# Tuning a nanobody against a pRiA4b Orf3-like protein

The target is a plasmid pRiA4b Orf3-like domain-containing protein from Schleiferilactobacillus harbinensis. Its binding site combines a few strand residues with loops rich in acidic and hydrophobic side chains.

Target sequence: MSKEKQYLQLKIQLQHEKPAVWRRVIVPDTMHLDQLHVVIQVVFAWDNSHIDQFWNTQSRDFLYVPYIDDDLPADQALTSKTMVWSALESGNLIYDFDFESELDQRIHLEKIVNADALTGQPAPRCIAGRGTNPYGDQEFDLDQINDRLKAAFLTENTVAQDCDLTEGNGYW

The binder is a nanobody (VHH) of 116 residues, whose framework carries three binding loops, CDR1 to CDR3.

Starting sequence: EVQLVESGGGLVQPGRSLTLSCAASGFLSSNDVMGWYRQAPGKQRELVAAIAAGRTYYADSVKGRFTISRDNAKNSIYLQMNSLRPEDTALYYCAAKEPYSSKLYWGQGTQVTVSS

Modelled complex:
């Protein structure tokens, strides 16, 4: 029986940009890493055109990956089967999106919140941010980001195809 | 500390095949992302194919024609290029990225020229 829905407040920051480029988002505590990948692509307006993966700063020999061509190695897990809060349990996550290392992002769990933090809007929701990403076409615009998040997650009940991740776009 | 050396480039006729090799000296783990980029004259460098621990990526322009593979025992990756076209003419670079650091390593490049 659910008593109170809980949400994760996350700060997602490009590790190598000056001045700092970051977004603050609120996501359901049931979100999986493949969905967080979509959130990141939307809040930074990226085109999903590269290999992506996550890893935890305290478990550096273990990768979370979107798909596997072969049998899953013992030191990897699928992002579609990994909850965000589980992956953040022991430390921060790093999101490797672009083969070039300058776009690595640190994901930090700031706090666990309830639905009041959404101010009556659906999750996932961007609540703050700073800076224009170096490869995006658009300036930071909180309302536009949230419109795109709404659109992307209206289809979250649709099963994502594993091969579609290699075709890349900001829409899952 | 890691050096990448490409080989296998050359002049070939359209429709033929060519295999590029990239040997790494120094330590790389099987979780490192390795791949091939290419740059044609007057164009930006583009990712052609990448491989990481059981995952592969291919640019749309080469899907079905190119195959990337990795031999961890030889610390090498290969790019099998079939059904070559004139637009595949470029300088091909091997690259590697450690998944737990910001370091990106590049090879010197090997020229592939496809002409009739």
């Amino acid at each position: 029986m659910s008593k109170e829905k809980q949400y994760l407040q996350l700060k997602i920051q490009l590790q190598h940009e000056k001045p700092a480029v970051w977004r603050r988002v609120i996501v359901p505590d049931t979100m999986h890493l493949d969905q967080l990948h979509v959130v990141i692509q939307v809040v930074f307006a990226w085109d999903n055109s590269h290999i992506d993966q996550f890893w935890n700063t305290q478990s550096r020999d273990f990768l979370y990956v979107p798909y596997i061509d072969d049998d899953l190695p013992a030191d990897q897990a699928l992002t579609s089967k990994t909850m965000v809060w589980s992956a953040l349990e022991s430390g921060n996550l790093i999101y490797d999106f672009d083969f070039e290392s300058e776009l690595d992002q640190r994901i930090h769990l700031e706090k666990i919140v309830n639905a009041d933090a959404l101010t009556g809007q659906p999750a996932p929701r961007c609540i703050a941010g700073r800076g224009t990403n170096p490869y995006g076409d658009q300036e930071f615009d909180l309302d536009q980001i949230n419109d795109r998040l709404k659109a992307a997650f209206l289809t979250e009940n649709t099963v994502a195809q594993d091969c579609d991740l290699t075709e890349g776009n900001g829409y899952w | 500390e890691v050096q990448l050396v490409e080989s296998g480039g050359g002049l070939v006729q359209p429709g033929r095949s060519l295999t590029l090799s990239c040997a790494a000296s120094g330590f790389l783990s099987s979780n490192d992302v390795m791949g091939w980029y290419r740059q044609a004259p007057g164009k930006q460098r583009e990712l052609v194919a990448a491989i990481a621990a059981g995952r592969t990526y291919y640019a749309d322009s080469v899907k079905g024609r190119f195959t990337i593979s990795r031999d961890n025992a030889k610390n090498s990756i290969y790019l099998q290029m079939n059904s070559l076209r004139p637009e595949d003419t470029a300088l091909y670079y091997c690259a590697a990225k450690e998944p737990y650091s910001s370091k990106l390593y590049w090879g010197q490049g090997t020229q592939v020229t496809v002409s009739s």

Residues are numbered sequentially along each chain, without an antibody numbering scheme. Each candidate is made from the running best and compared with it. Every structure, and every verdict on whether binding rises, falls or holds, is computed rather than measured.

## N31K/Y100W

Problem: In CDR1, N31 rests on target L63 and hydrogen-bonds to target D75 and Q76. In CDR3, Y100 lies against target W55, R60, D61 and L63, hydrogen-bonding to the R60 backbone. Any binding penalty from N31K/Y100W?

Solution: None is predicted, and no bonus either, so the start remains the running best. K31 keeps target L63, forms a salt bridge with target D75 and hydrogen-bonds to the target D61 backbone. W100 touches only target W55 and R60. The mutations could be individually neutral or could cancel.

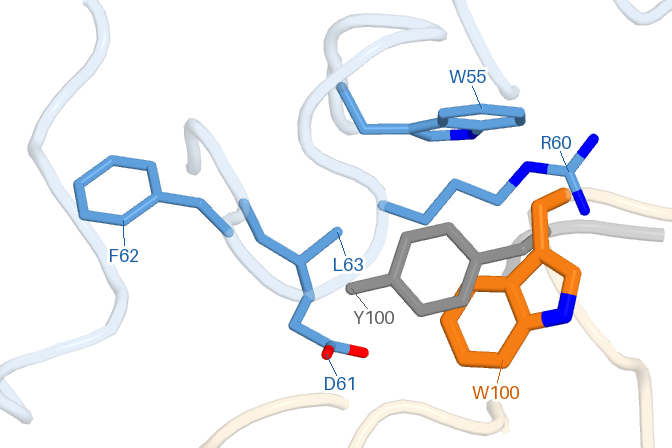
Y100W, with the old side chain in gray, the new one in orange, and target W55, R60, D61 and L63 in blue. Each close-up shows one of several predicted models, with close polar atoms joined by dashes; a bond that most other predictions lack is treated as absent in the text.

## N31K

Problem: Binder N31, the neighbor of target L63, D75 and Q76, now changes alone. Does N31K reduce the binder's affinity for the target?

Solution: No, predicted affinity seems steady, and the running best stands. K31 again bonds to target D75 and the D61 backbone, but lets go of target L63 and Q76. The trade appears even, which suggests that Y100W is also roughly neutral.

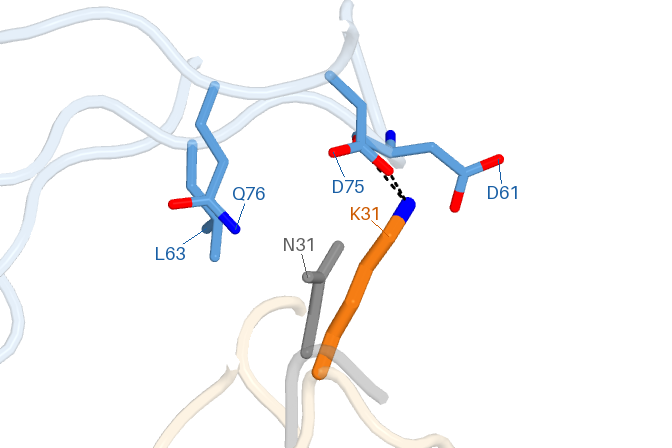
N31K beside target D61, L63, D75 and Q76.

## N31K/Y100F

Problem: The same lysine replaces N31 beside target D75, while binder Y100, against target W55, R60, D61 and L63, loses its hydroxyl. Your budget covers only variants that improve binding. Does N31K/Y100F qualify?

Solution: It qualifies; predicted binding goes up, and both mutations enter the running best. K31 makes its salt bridge, and F100 keeps the tyrosine's packing partners. Since N31K alone is neutral, the gain points to Y100F. This patch may prefer a wholly nonpolar ring to tyrosine or the larger tryptophan.

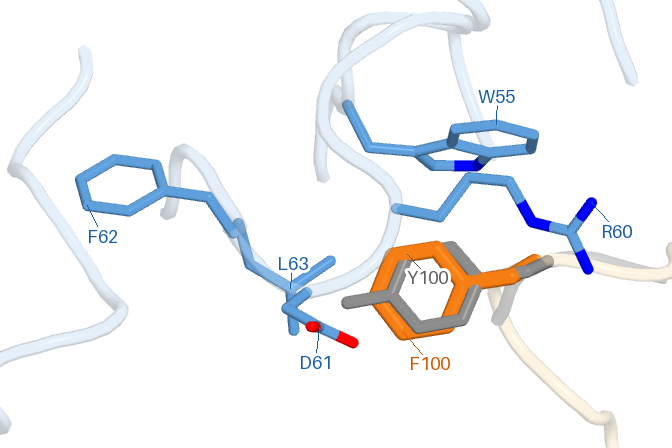
Y100F among target W55, R60, D61, F62 and L63.

## R55S/F100L

Problem: In CDR2, R55 hydrogen-bonds to target Q53 and the D52 backbone while lying along target V65, Y67 and I68. Binder F100 covers the patch around target W55. Any binding penalty from R55S/F100L?

Solution: Yes, a penalty is predicted, and the pair is dropped. The model cannot place this binder reliably, so its contacts are unknown. Serine lacks arginine's reach and leucine lacks a flat ring, and either loss could be responsible.

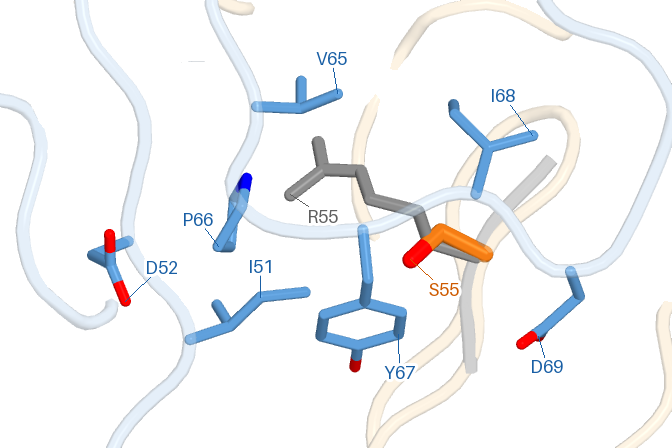
R55S laid onto the earlier design's pose, near target D52, V65, Y67 and I68.

## P99I

Problem: In CDR3, P99 only grazes Q53, a strand residue of the target. Does P99I reduce affinity?

Solution: No, computed affinity seems to increase, and P99I joins the running best. I99 settles against target Q53, while binder K31 gains contact with target L63 and binder L104 with target E102. The branched side chain probably fills space that proline leaves open, and removing the proline ring may also let the loop adjust.

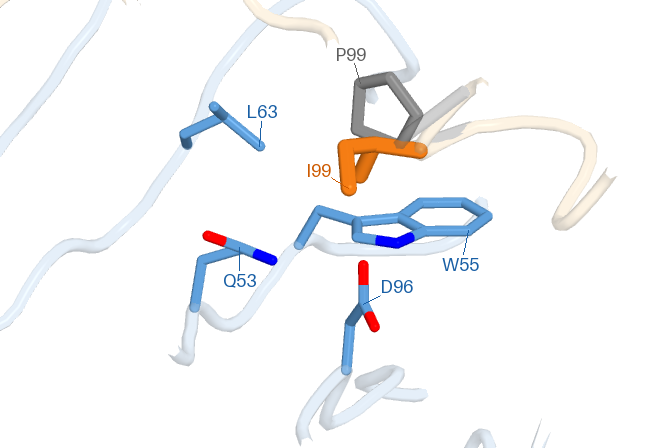
P99I with target Q53, W55, L63 and D96.

## R55I

Problem: Binder R55 touches target I51, V65, Y67 and I68, besides bonding to target D52 and Q53. If you can pay only for improved binding, does R55I qualify?

Solution: It doesn't; predicted binding falls sharply, and arginine stays. No trustworthy bound arrangement emerges. Isoleucine might seem suited to the hydrophobic neighbors, but it is short and its side chain cannot hydrogen-bond, so it probably cannot do arginine's double job.

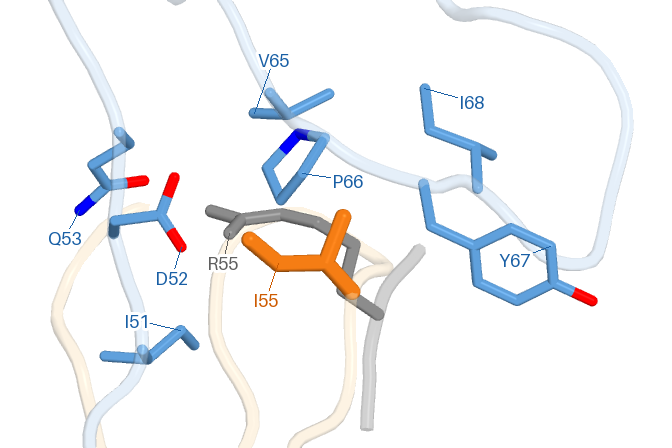
R55I near target I51, D52, Q53, V65, Y67 and I68.

## Y57L

Problem: In CDR2, Y57 leans on target S49 and I51 and hydrogen-bonds to the S49 backbone. Any binding penalty from Y57L?

Solution: None in the prediction, and no bonus either, so the running best keeps tyrosine. L57 gives up those contacts and touches target H50 instead. The tyrosine's hydrogen bond therefore looks dispensable.

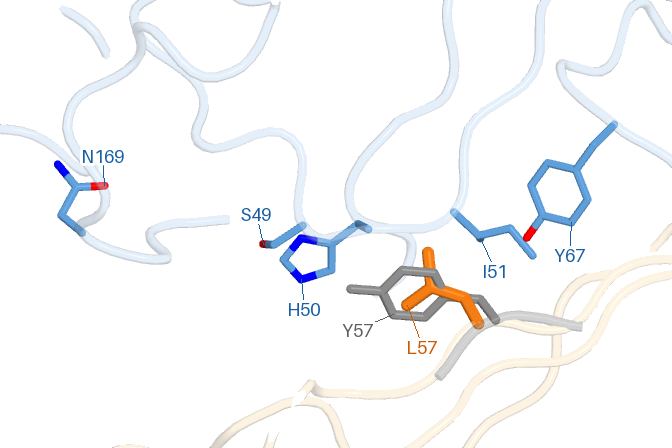
Y57L beside target S49, H50 and I51.

## K97G

Problem: In CDR3, K97 forms salt bridges with target D96 and D104 and lies against target F99. Does K97G reduce affinity?

Solution: Yes, modelled affinity seems to decrease greatly, and lysine is retained. The candidate's placement on the target is uncertain. Glycine removes both the positive charge between the aspartates and the hydrocarbon stem beside the phenylalanine, which likely costs the loop an anchor.

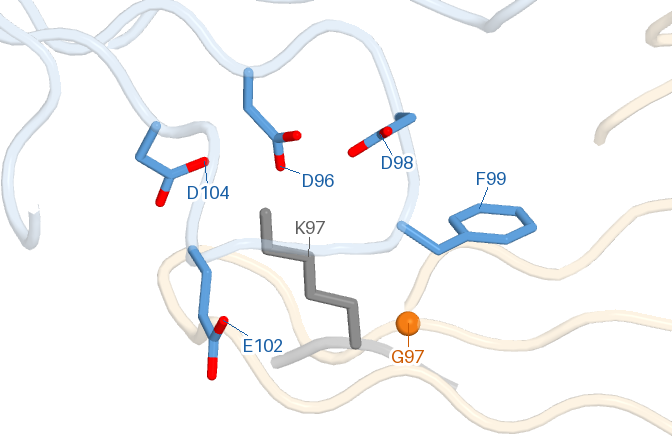
K97G with target D96, D98, F99 and D104.

## Y57R

Problem: Binder Y57 still sits against target S49 and I51. On a budget reserved for better binders, does Y57R qualify?

Solution: It doesn't; predicted binding is flat, and the running best is unchanged. R57 stretches across target S49, H50 and I51 and hydrogen-bonds to the backbone of target N48 and H50, while binder L47 loses target F99. The new bonds may only repay the cost of taking arginine out of water.

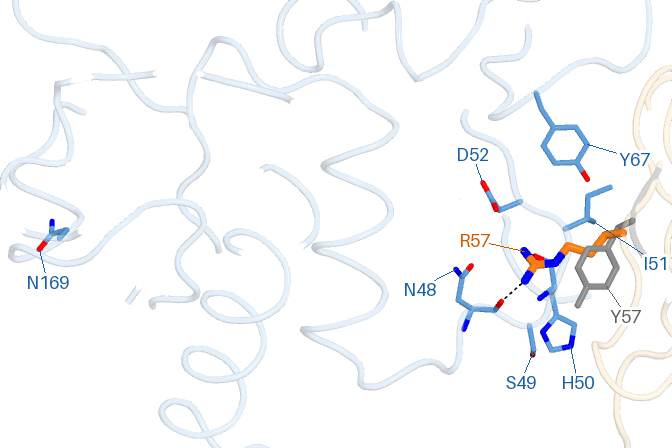
Y57R alongside target N48, S49, H50 and I51.

## L104A

Problem: In CDR3, L104 contacts the target loop residues F99, E100, S101 and E102. Any binding penalty from L104A?

Solution: None; it's a predicted bonus, and L104A is carried forward. A104 merely brushes target F99 and S101, but other contacts rearrange. Binder Y37 gains a hydrogen bond to target D98, binder A50 reaches target F99, and binder F100 reaches target F62. Binder V33, Y37 and L47 lose contact with target I51, E100 and F99, respectively. The smaller side chain may let the target loop seat more comfortably.

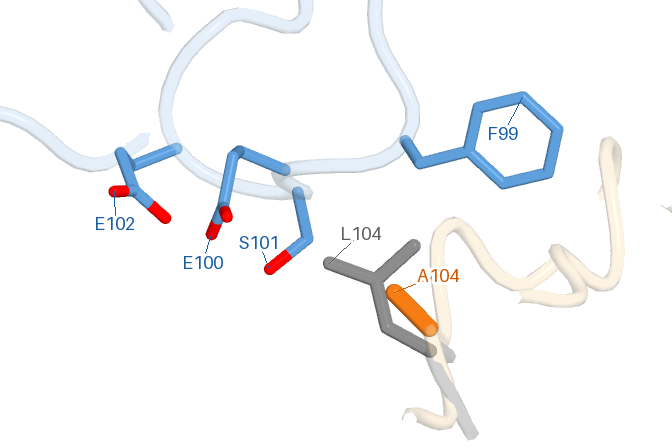
L104A facing target F99, E100, S101 and E102.

## R55Y

Problem: Binder R55 spans target I51, V65, Y67 and I68 and bonds to target Q53 and the D52 backbone. Does R55Y reduce affinity?

Solution: Yes, predicted affinity drops steeply, and the mutation is discarded. Y55 keeps those hydrogen bonds and much of the packing, exchanging target I68 for P66. Binder Y57 loses target H50 and I51, and binder F100 loses target F62. The contacts only partly explain so large a fall. Arginine's flexibility and positive charge may both matter on this acidic surface.

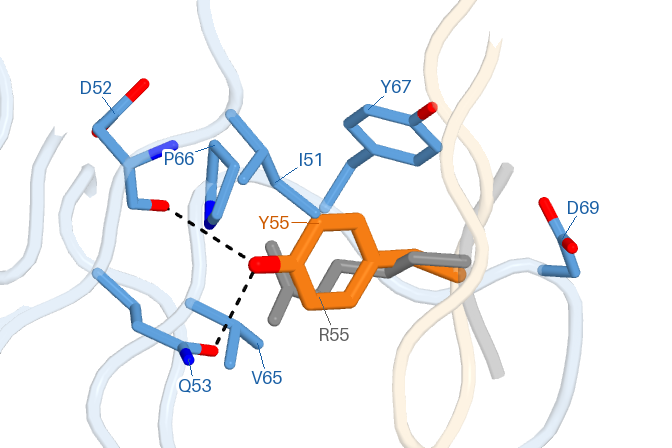
R55Y among target I51, D52, Q53, V65, P66 and Y67.

## A50V

Problem: In CDR2, A50 nestles against target I51 and F99. With funds only for stronger binding, does A50V qualify?

Solution: It doesn't; computed binding goes down, so alanine remains. V50 touches the same target residues, but binder Y57 loses target I51. Valine's extra methyl groups probably crowd a space that alanine already fills.

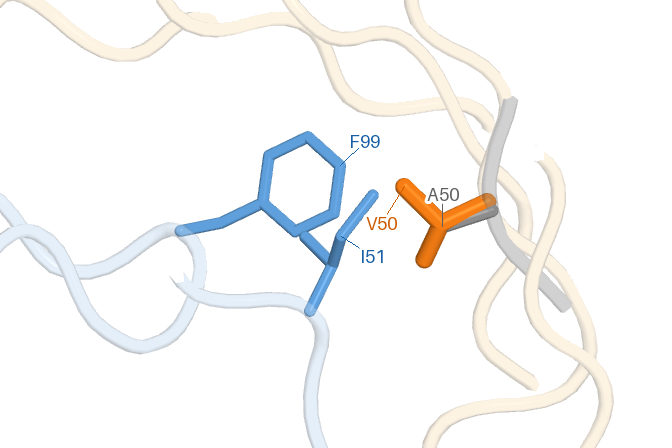
A50V next to target I51 and F99.

## Y57R with A104 in place

Problem: In the running best, which now has A104, Y57 touches target S49, H50 and I51 and bonds to the S49 backbone. Any binding penalty from Y57R in this setting?

Solution: None is expected, nor any bonus, and tyrosine stays. R57 keeps that packing and hydrogen-bonds to target N48 and the H50 backbone, while binder V33 regains target I51. Once again, added polar contacts here bring no predicted gain.

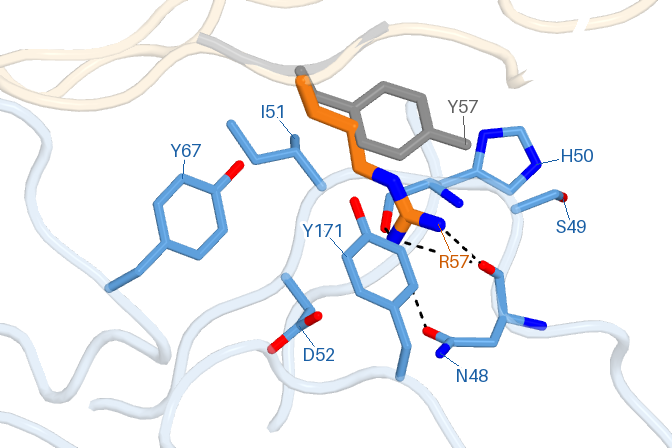
Y57R near target N48, S49, H50, I51 and Y171.

## Y57W

Problem: Binder Y57 covers target S49, H50 and I51 and hydrogen-bonds to the backbone of that loop. Does Y57W reduce affinity?

Solution: No, predicted affinity seems to increase, making this candidate the running best. W57 covers the same residues without the hydrogen bond, and binder F100 loses target F62. Since leucine and arginine only match tyrosine, the likely advantage is tryptophan's broader flat surface against the loop.

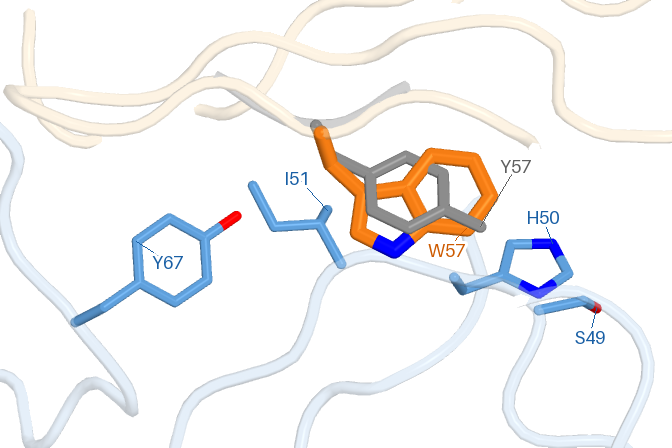
Y57W with target S49, H50, I51 and Y67.

## R55S/F100Y

Problem: Binder R55 lies along target I51 and V65 through I68, bonding to target D52 and Q53. Binder F100 meets target W55, R60, D61 and L63. Only improvements fit your budget. Does R55S/F100Y qualify?

Solution: It doesn't; predicted binding goes far down, and neither mutation is kept. S55 makes only a hydrogen bond to the target Y67 backbone. Y100 hydrogen-bonds to target R60 and D61 but leaves target L63, and binder T56 loses its backbone bond to target D69. Earlier candidates give reason to suspect both mutations, and their shares cannot be separated.

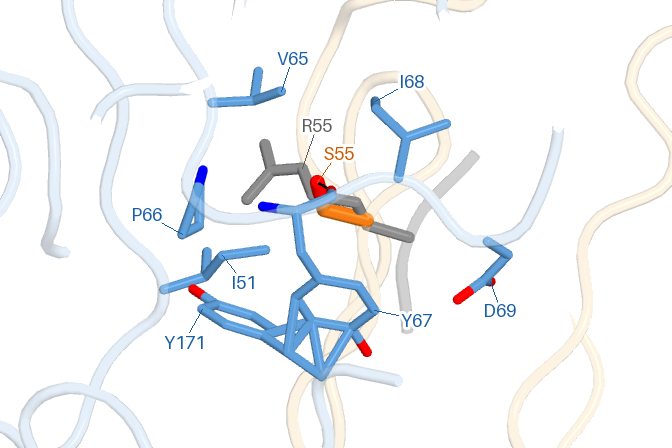
R55S beside target I51, V65, P66, Y67, I68 and D69.

## G54A/F100W

Problem: In CDR2, G54 shares a backbone hydrogen bond with target D69. Binder F100 rests on target W55, R60, D61 and L63. Any binding penalty from G54A/F100W?

Solution: Yes, the model predicts a penalty, and the running best holds. A54 keeps the backbone bond and adds contact with target I68 and P73, while W100 loses target L63. The added methyl might strain CDR2, or the larger ring might fit less well, but this pair isolates neither.

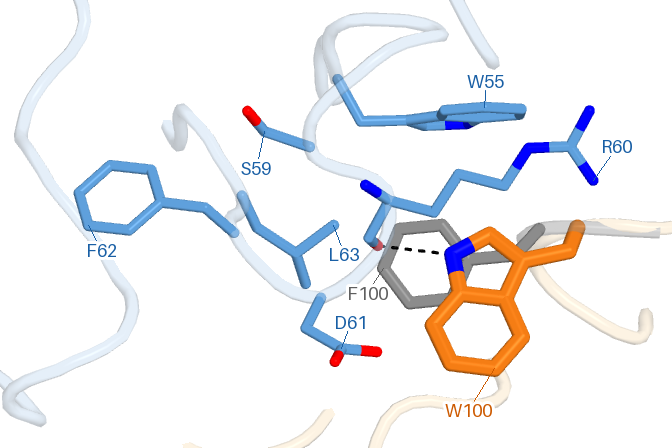
F100W among target W55, R60, D61, F62 and L63.

## K97E

Problem: Binder K97 pairs with target D96 and D104, touches target F99 and hydrogen-bonds to the target D98 backbone. Does K97E reduce affinity?

Solution: Yes, predicted affinity decreases severely, and lysine stays. E97 finds no stable contact and the binder shifts. Binder F100 loses its backbone bond to target R60, and binder W106 loses target F99. Repulsion from the aspartates is plausible, and together with K97G this suggests that the position needs a positive charge.

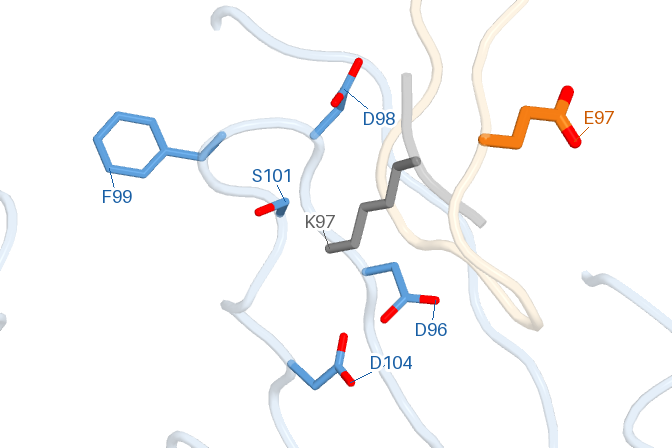
K97E near target D96, D98, F99, S101 and D104.

## The overall best design

The best design carries N31K/Y57W/P99I/Y100F/L104A. Its predicted binding is far better than the start's, and its interface is modelled with confidence.

Final sequence: EVQLVESGGGLVQPGRSLTLSCAASGFLSSKDVMGWYRQAPGKQRELVAAIAAGRTWYADSVKGRFTISRDNAKNSIYLQMNSLRPEDTALYYCAAKEIFSSKAYWGQGTQVTVSS

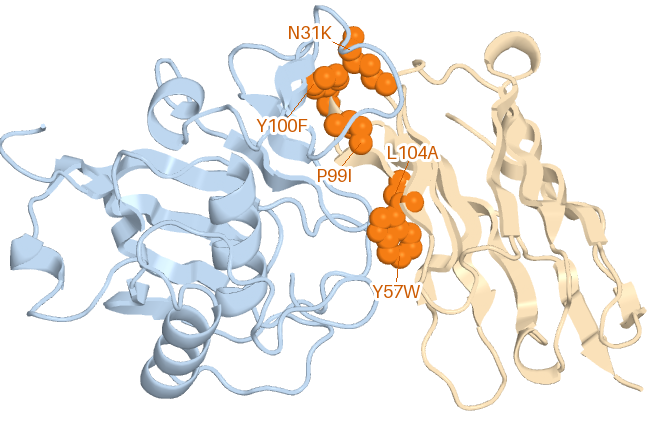
The whole final complex, with the target in pale blue, the binder in pale orange and the side chains that differ from the start as orange spheres.

## What this target wants from a binder

The predictions favor two long, positive anchors. Binder K97 pairs with target D96 and D104, while binder R55 combines hydrogen bonds to target D52 and Q53 with packing along target V65 through I68. Charge does not help everywhere, since N31K and Y57R are each about neutral.

Around the anchors, the predictions favor fitted hydrophobic side chains: binder F100 against target W55 and L63, binder I99 against target Q53, and binder W57 across target S49 to I51. Near target F99, which framework residues Y37 and W106 help enclose, they favor small alanines at binder positions 50 and 104.

The predictions argue against replacing either anchor, adding bulk at those alanines, or combining G54A with tryptophan at binder position 100. They also give no reason to trade a well-fitting ring at binder position 57 or 100 for extra hydrogen bonds.